# Reading a Minibinder Interface, Edit by Edit: The YdjC-like Protein

The target was the cellobiose phosphotransferase system YdjC-like protein from Enterobacteriaceae, and the binder was a minibinder of 65 residues. Every structure and every verdict on binding here was computed, and none was measured at the bench.

Target sequence: MERVLIVNADDFGLSKGQNYGIIEACRNGVVTSTTALVNGAAIDHAAQLSRSTPELAVGMHFVLTLGEPLSAMPGLTRDGRLGKWIWQQAEEDSLPLEEIAHELACQYHRFVELFGHEPTHIDSHHHVHMFAQIYPIVAAFAREKGIALRIDRQVAAAE

Starting design: MDDYTLKQVRFEITRRPSPHVAEGILHFESDDGERIRVPVTFTYKDAADLARFKEMLRARGIVVN

A model of the two together, with the target as the first chain:
Amino acid sequence: MERVLIVNADDFGLSKGQNYGIIEACRNGVVTSTTALVNGAAIDHAAQLSRSTPELAVGMHFVLTLGEPLSAMPGLTRDGRLGKWIWQQAEEDSLPLEEIAHELACQYHRFVELFGHEPTHIDSHHHVHMFAQIYPIVAAFAREKGIALRIDRQVAAAE
Amino acid sequence: MDDYTLKQVRFEITRRPSPHVAEGILHFESDDGERIRVPVTFTYKDAADLARFKEMLRARGIVVN
């Protein structure tokens, strides 16, 4: 009897190539779950492929470091874009927590709109949910929705 | 409709941030030579479990380090 491992592929929706790679890895039995970037350029393609791949668990990849947010985030964007300056703001205790909580809800609702179901789990791009200021927001949201939060408890933000 | 054929599947373990977690990249190549890199994270119980996972990959024709 083969042991079932949990293997999560990141960045579903980033590009069509990424999407095809994730689907192929799932069909080969290597990948069991993925997390989707709802602001990804190929997210509609990802959602389409997911409907024909029911064995792939699809969660949400909360993003605060790449692309454009779904809501207005003047406290975290530069020229309308997200970036890695979030690390400095976390060190300075200047994260716009109300904007972050609102954006989390916006990304969740976009996920449900795209996929037609709630995400099976949540993680984040560049592990931003592991910041002490952000983790309570994401954890409370996941608990309220009854959604698993994927945690890399021993992984530093070394990306 | 795109019919996207991928060649050469290789799994590269890049980091082991804890005794129970590994990070890696699945590598594919499309028919027209595009390289696809899929970041993955996986959890295992111990070193023997990791070794069995690598053997499972090899049994599926996946090259792994």

The starting design laid its third strand beside a strand near the beginning of the target. Two backbone pairings held the strands together: binder P39 with target D10, and binder T41 with target N8. Between and beside them, binder V38, V40 and F42 rested on target G21, I22, A9 and V7.

Two other regions completed the interface. The binder's helix placed F53 against target L5 and V7, L57 against target V30, and the side chain of R60 in a hydrogen bond with the backbone of target N28. Near the binder's start, Y4 and L6 met target Y20 and E24, which lie on a target helix.

Each mutant below was built from the running best, meaning the best design up to that point, and replaced it only if its predicted binding was better. As you read, try to guess each outcome from the replacement and its surroundings.

## 1. Y4F + V40N

This mutant joined a replacement in the first loop, Y4F, to one in the middle of the pairing strand, V40N. Its predicted affinity was far lower, so the starting design remained the running best. Y4 had rested on target Y20, and V40 on target A9. With both changed, neither residue could be placed reliably against the target. A likely reason is that N40 put a polar side chain where a greasy one had met an alanine, but the two replacements were never separated.

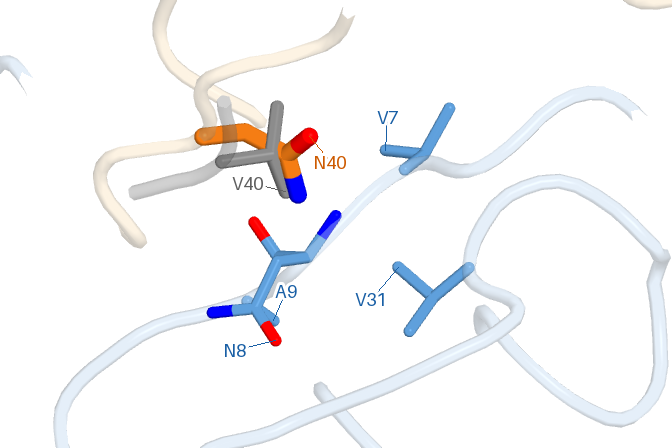
Close-up of V40N, with the old side chain in gray, the new one in orange and target residues V7, N8, A9 and V31 in blue. In every panel, a dashed line is a polar contact in that particular model; the text goes by what most predictions agree on, which may be fewer bonds.

## 2. D2N

D2N removed a negative charge near the binder's start while keeping the side chain's size nearly the same. Predicted affinity was essentially unchanged, and the starting design stayed the running best. D2 had made a hydrogen bond to target Y20 through its backbone; N2 kept only a slight contact with that tyrosine. Since the original bond did not use the side chain, the charge there probably mattered little.

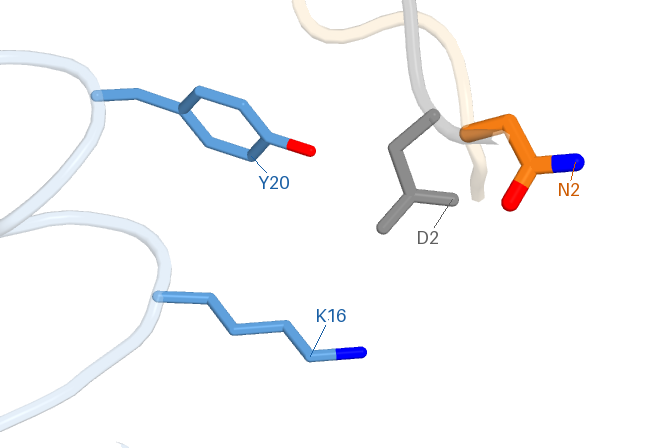
Close-up of D2N beside target residues K16 and Y20.

## 3. V21I + V38L

Both replacements enlarged a greasy side chain, V21I on the second strand and V38L on the third. The mutant was predicted to bind about as tightly as the running best, which was kept. I21 now rested on target R153, where V21 had only brushed target D152. L38 held on to target I22 but exchanged target G21 for A9, and binder M56 picked up target V30. The new contacts brought no predicted gain, perhaps because the greasy character at both positions was already in place.

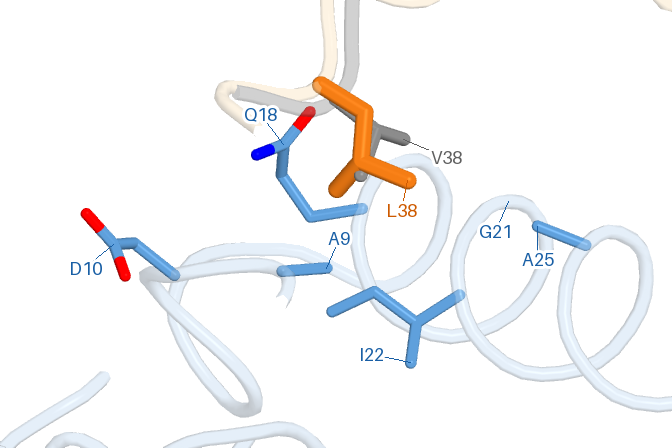
Close-up of V38L with target residues A9, D10, Q18, G21, I22 and A25.

## 4. R15F + L57I

R15F put an aromatic ring on the first strand, away from the target, and L57I reshaped a greasy side chain on the helix. Predicted affinity did not move appreciably, so the running best stood. Residue 15 had no lasting target contact before or after. I57 still covered target V30, as L57 had. Elsewhere, T41 gained a hydrogen bond to target R150, and V38 lost its contact with target G21. Leucine and isoleucine are equal in size and equally greasy, which probably explains why the swap at 57 was tolerated.

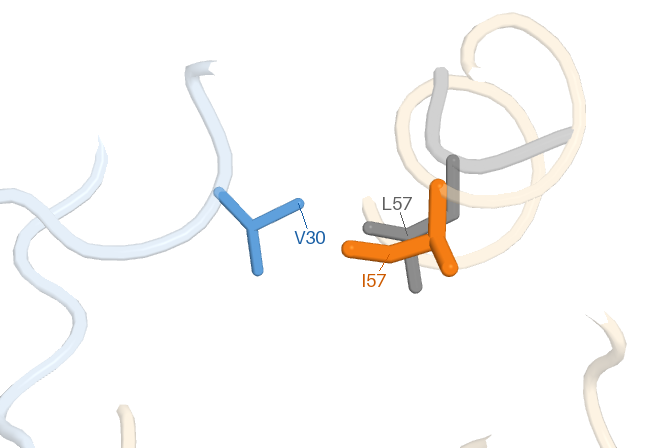
Close-up of L57I against target residue V30.

## 5. L6I + I36T

L6I exchanged one greasy side chain for another in the first loop, while I36T brought a smaller, partly polar one to the third strand. The mutant's predicted binding matched that of the running best, which was carried on unchanged. I6 stayed against target E24. T36 kept target G17 and added Q18, and R60 gained a contact with target N28, while V38 again lost target G21. Threonine's mixed character may suit this spot, where a glycine and a polar glutamine are the neighbors.

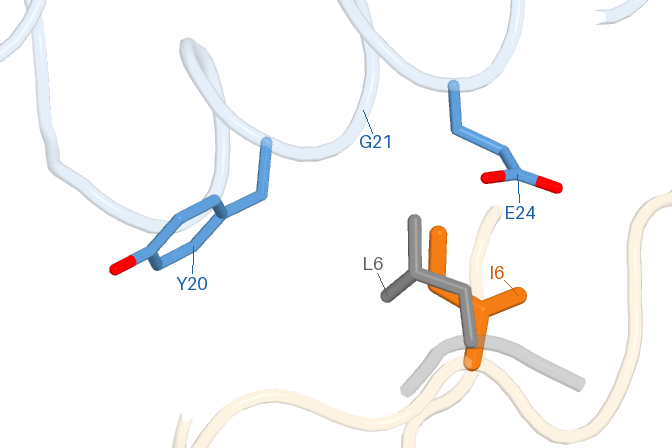
Close-up of L6I near target residues Y20, G21 and E24.

## 6. I36V + P39S

Both replacements fell on the pairing strand: I36V trimmed a greasy side chain, and P39S replaced a proline with a small polar residue. This mutant was predicted to bind more tightly, by a clear margin, and became the running best. V36 still sat on target G17, and S39 kept the backbone pairing with target D10. On the helix side, K45 and D49 now reached target V4, and F53 reached V30; L6 gave up its contact with target E24. Serine's polarity may suit the neighborhood of the charged D10, but the pair was tested only together, so neither replacement can claim the gain.

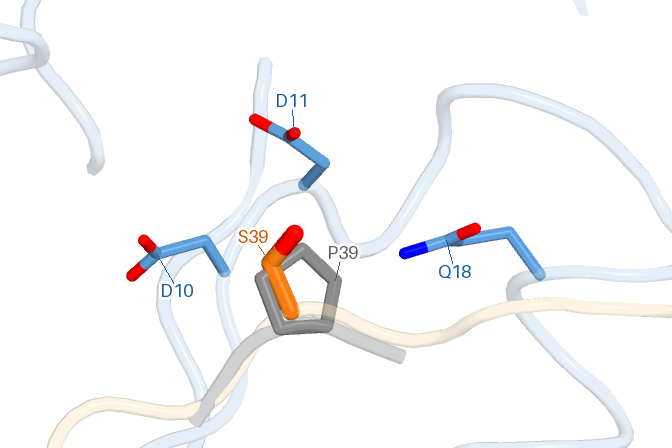
Close-up of P39S with target residues D10, D11 and Q18.

## 7. R37E

R37E reversed a charge on the third strand, between the two positions just changed. Predicted affinity was much the same, so the running best did not change. Both R37 and E37 touched target Q18 only lightly. A charge swap probably counts for little here because the side chain has no close charged partner on the target.

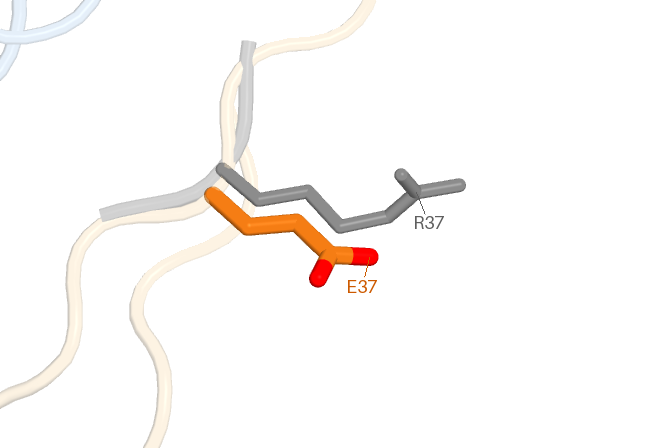
Close-up of R37E, where no target residue lies close enough to be drawn.

## 8. L6S

L6S replaced a greasy side chain in the first loop with a small polar one. The mutant was predicted to bind more weakly, and the running best was retained. In the running best, L6 lay against target Y20; S6 made a hydrogen bond to target E24 instead. Other contacts went too: the backbone pairing of T43 with target I6, and the contacts of K45 and D49 with target V4. The new hydrogen bond evidently did not make up for these losses in the prediction, probably because serine offers too little greasy surface to cover the tyrosine.

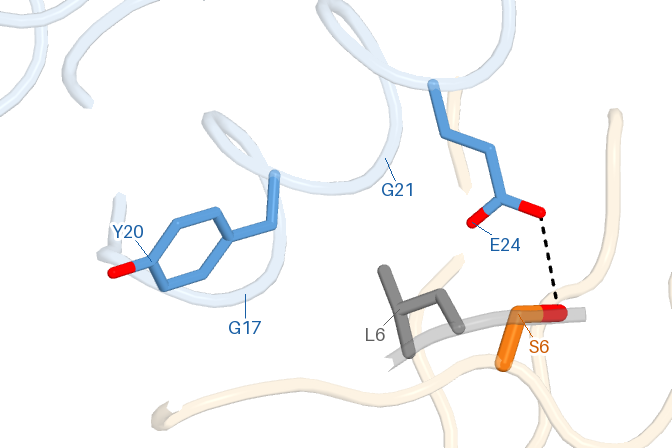
Close-up of L6S with target residues G17, Y20, G21 and E24.

## 9. F42V

F42V cut a large aromatic side chain on the pairing strand down to a compact greasy one. Predicted affinity was far higher, and this mutant became the running best. F42 had rested on both target L5 and V7, while V42 kept only V7. In return, Q8 and F28 gained contacts with target A25, and the side chain of K45 formed a hydrogen bond with the backbone of target E2. L26 lost target V30, and D49 lost V4. A smaller side chain probably let the surrounding parts of the binder settle better, so losing a direct contact need not mean weaker predicted binding.

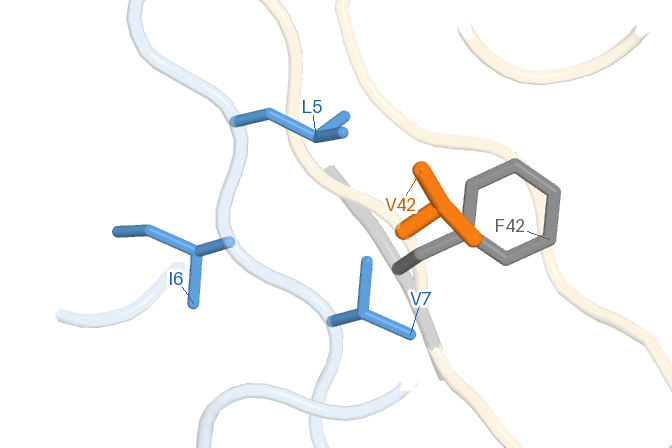
Close-up of F42V against target residues L5, I6 and V7.

## 10. F53R

F53R placed a long, positively charged side chain on the helix where an aromatic ring had been. The mutant was predicted to bind much more weakly, and the running best was kept. F53 had covered target L5, V7 and V30; R53 held only L5. The hydrogen bond from K45 to target E2 disappeared, as did the salt bridge between D49 and target R3, although L26 regained target V30. The likeliest cause is the charge itself, which is poorly matched to a greasy patch.

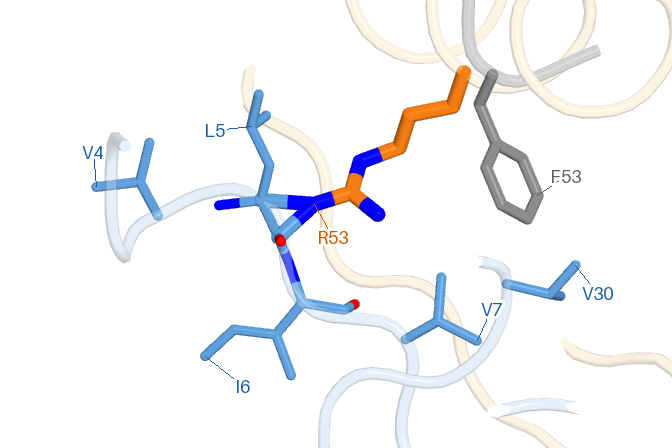
Close-up of F53R with target residues V4, L5, I6, V7 and V30.

## 11. K45A + A47P

K45A shortened a charged side chain in the loop before the helix, and A47P put a proline near the helix's start. Predicted affinity held level, leaving the running best in place. K45 had bonded to the backbone of target E2, whereas A45 only grazed target V4. Residue 47 had no steady target contact in either form. V40 gained target V7 and N8 and L26 gained V30, while V21 lost R153 and M56 lost V30. These scattered gains and losses may have balanced out.

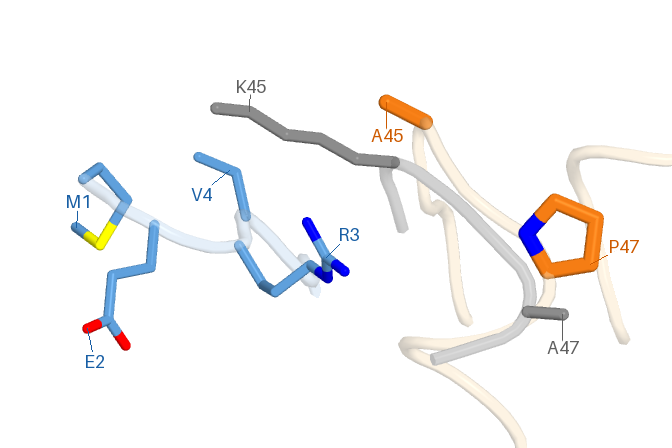
Close-up of K45A and A47P near target residues M1, E2, R3 and V4.

## 12. G24A + A51E

G24A added a small methyl group on the second strand, and A51E added a negative charge on the helix. The prediction showed no real change in binding, and the running best carried on. Neither position had a steady target contact before or after, which probably explains the quiet result. At a distance, V40 gained target V7, while K45 lost its bond to target E2 and M56 lost V30.

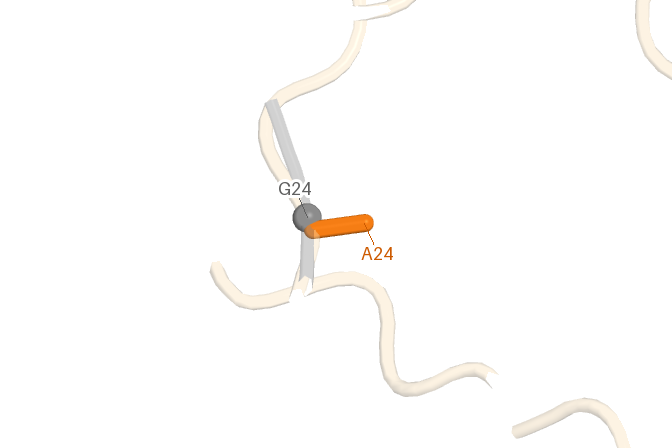
Close-up of G24A, where no target residue lies close enough to be drawn.

## 13. R37T + T43Y

R37T removed a charge from the third strand, and T43Y placed a large aromatic side chain farther along it. The mutant was predicted to bind no better and no worse, so the running best remained. T37 touched target Q18 as lightly as R37 had. Y43 kept the backbone pairing with target I6, and its side chain added contacts with I6 and R150. Binder M1 also gained target K16, and E23 gained a hydrogen bond to target H127, but K45 lost its bond to E2 and D49 its contact with R3. Those losses may have offset the larger surface of tyrosine.

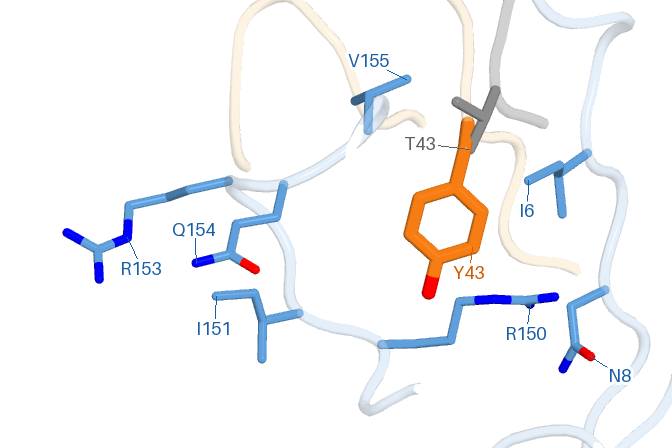
Close-up of T43Y with target residues I6, N8, R150, I151, R153, Q154 and V155.

## 14. K45A

K45A, seen earlier with a partner, was now made alone. Predicted affinity was again about level, and the running best was unchanged. The hydrogen bond from K45 to the backbone of target E2 was lost, and A45 made no steady contact in its place. V21 also let go of target R153. By inference, the lysine's bond is an extra that the modelled interface can do without.

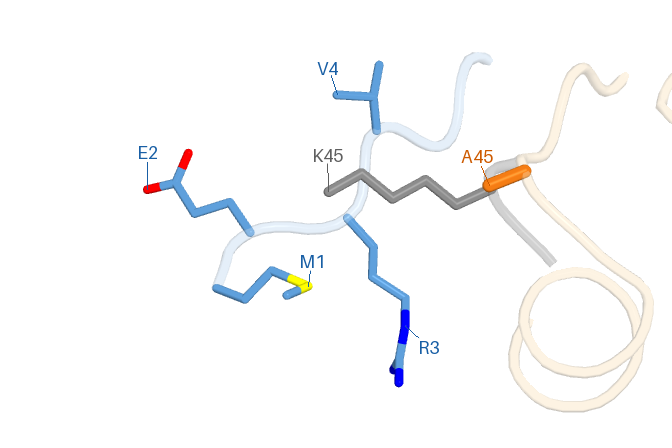
Close-up of K45A near target residues M1, E2, R3 and V4.

## 15. V36L

V36L lengthened a greasy side chain on the pairing strand. The mutant's predicted affinity stayed close to that of the running best, which was not replaced. L36 kept target G17 and added Q18, and Q8 gained a hydrogen bond to target N28. Against that, V21 lost target R153, F28 lost A25, and K45 lost its bond to E2. The extra length probably bought nothing overall because what it gained locally was lost elsewhere.

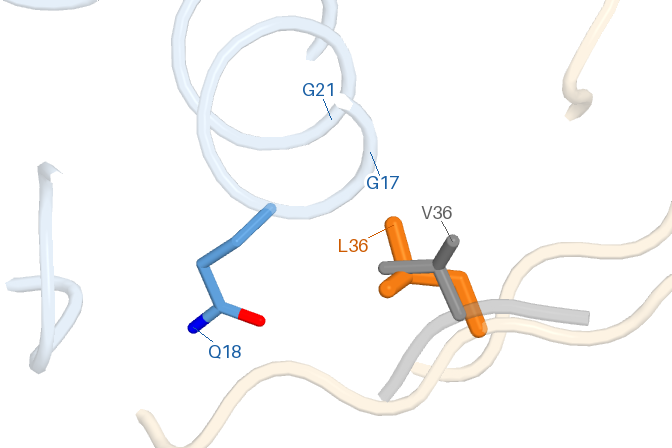
Close-up of V36L with target residues G17, Q18 and G21.

## 16. V21T + K45P

V21T made a second-strand side chain more polar, and K45P put a rigid, uncharged residue in the loop before the helix. Predicted binding was not noticeably different, and the running best was kept. T21 lost the steady contact V21 had made with target R153. P45 replaced the bond to target E2 with contacts on target R3 and V4. L26 gained V30 and V40 gained V7, while D49 lost R3 and M56 lost V30. Proline's greasy surface may have compensated for the missing lysine.

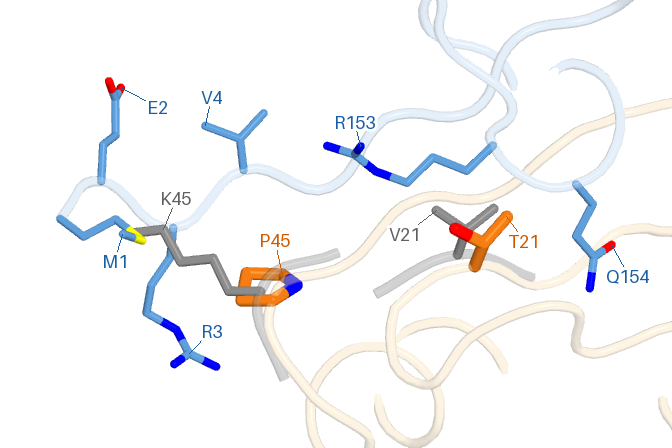
Close-up of K45P and V21T with target residues M1, E2, R3, V4, R153 and Q154.

## 17. F53M

F53M exchanged the helix's aromatic ring for a flexible side chain that is still greasy. The mutant was predicted to bind more weakly, though the drop was smaller than with arginine at this position, and the running best stayed. M53 kept target L5 but lost V7 and V30. V40 gained V7 and N8, while Q8 and F28 both lost target A25, and K45 lost its bond to E2. Greasiness alone was apparently not enough here; the broad, rigid ring seems to cover the patch better.

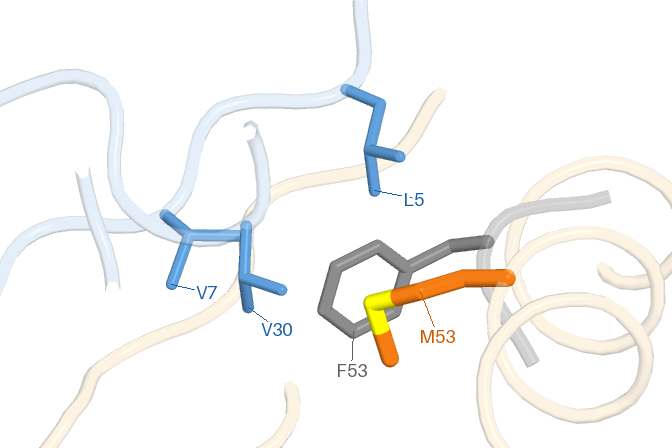
Close-up of F53M against target residues L5, V7 and V30.

## 18. A47P

A47P, also seen earlier with a partner, was tested alone near the start of the helix. Predicted affinity was nearly identical, so the running best was not displaced. Residue 47 still had no steady contact with the target. L26 gained target V30 and V40 gained V7, but K45 lost its bond to target E2 and D49 its salt bridge with R3. Distance from the target probably explains the small effect.

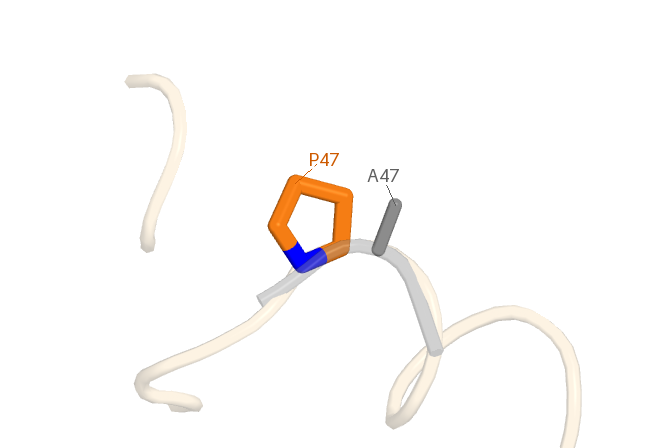
Close-up of A47P, where no target residue lies close enough to be drawn.

## The final design

The overall best was the mutant made by F42V, which also carried I36V and P39S. Its predicted affinity was far higher than that of the starting design.

Final design: MDDYTLKQVRFEITRRPSPHVAEGILHFESDDGERVRVSVTVTYKDAADLARFKEMLRARGIVVN

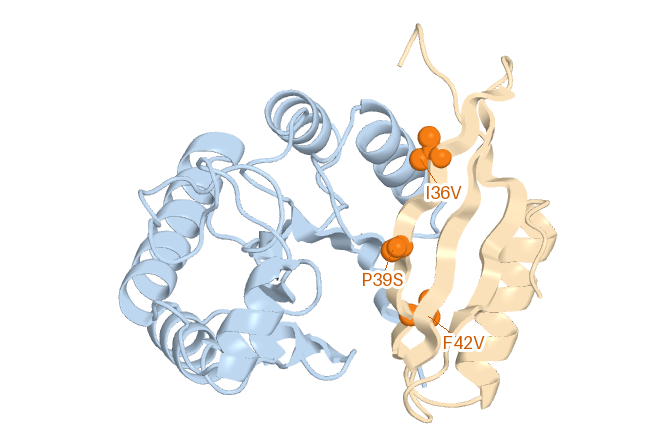
The whole final complex, with the target in pale blue, the binder in pale orange and the side chains that differ from the start as orange spheres.

## What this target wants from a binder

The predictions favor a binder strand laid along the target's L5 to D10 stretch. In the final model, S39, T41 and T43 pair through their backbones with target D10, N8 and I6. Between them, compact greasy side chains fit best: V42 was strongly preferred to phenylalanine, and V38 and V40 lie against target A9. Asparagine at 40 came with a collapse in predicted binding, but Y4F was present too, so the warning is a cautious one. The gain from I36V + P39S likewise belongs to the pair. Position 36 itself seems forgiving, since leucine alone, and threonine alongside L6I, changed little.

On the helix, position 53 needs an aromatic ring over target L5, V7 and V30. Methionine weakened predicted binding, and arginine weakened it far more. M56 and L57 add greasy cover at V30, and isoleucine at 57 appeared acceptable in a double mutant. In the first loop, position 6 wants a greasy side chain near target Y20 and E24: isoleucine was tolerated in a pair, while serine alone was worse.

Other positions leave more freedom. K45 can bond to target E2, yet alanine there cost little in the predictions. R37 tolerated even a reversed charge, and A47 accepted proline. Contacts such as D49 with target R3, or R60 with target N28, were never tested by replacement, so their value remains open.

What to avoid, then, is a charge in the greasy patch under position 53, a small polar residue at position 6, and a bulky ring at position 42. Counting contacts is a poor guide by itself: the largest predicted gain came from a smaller side chain that touched less of the target directly.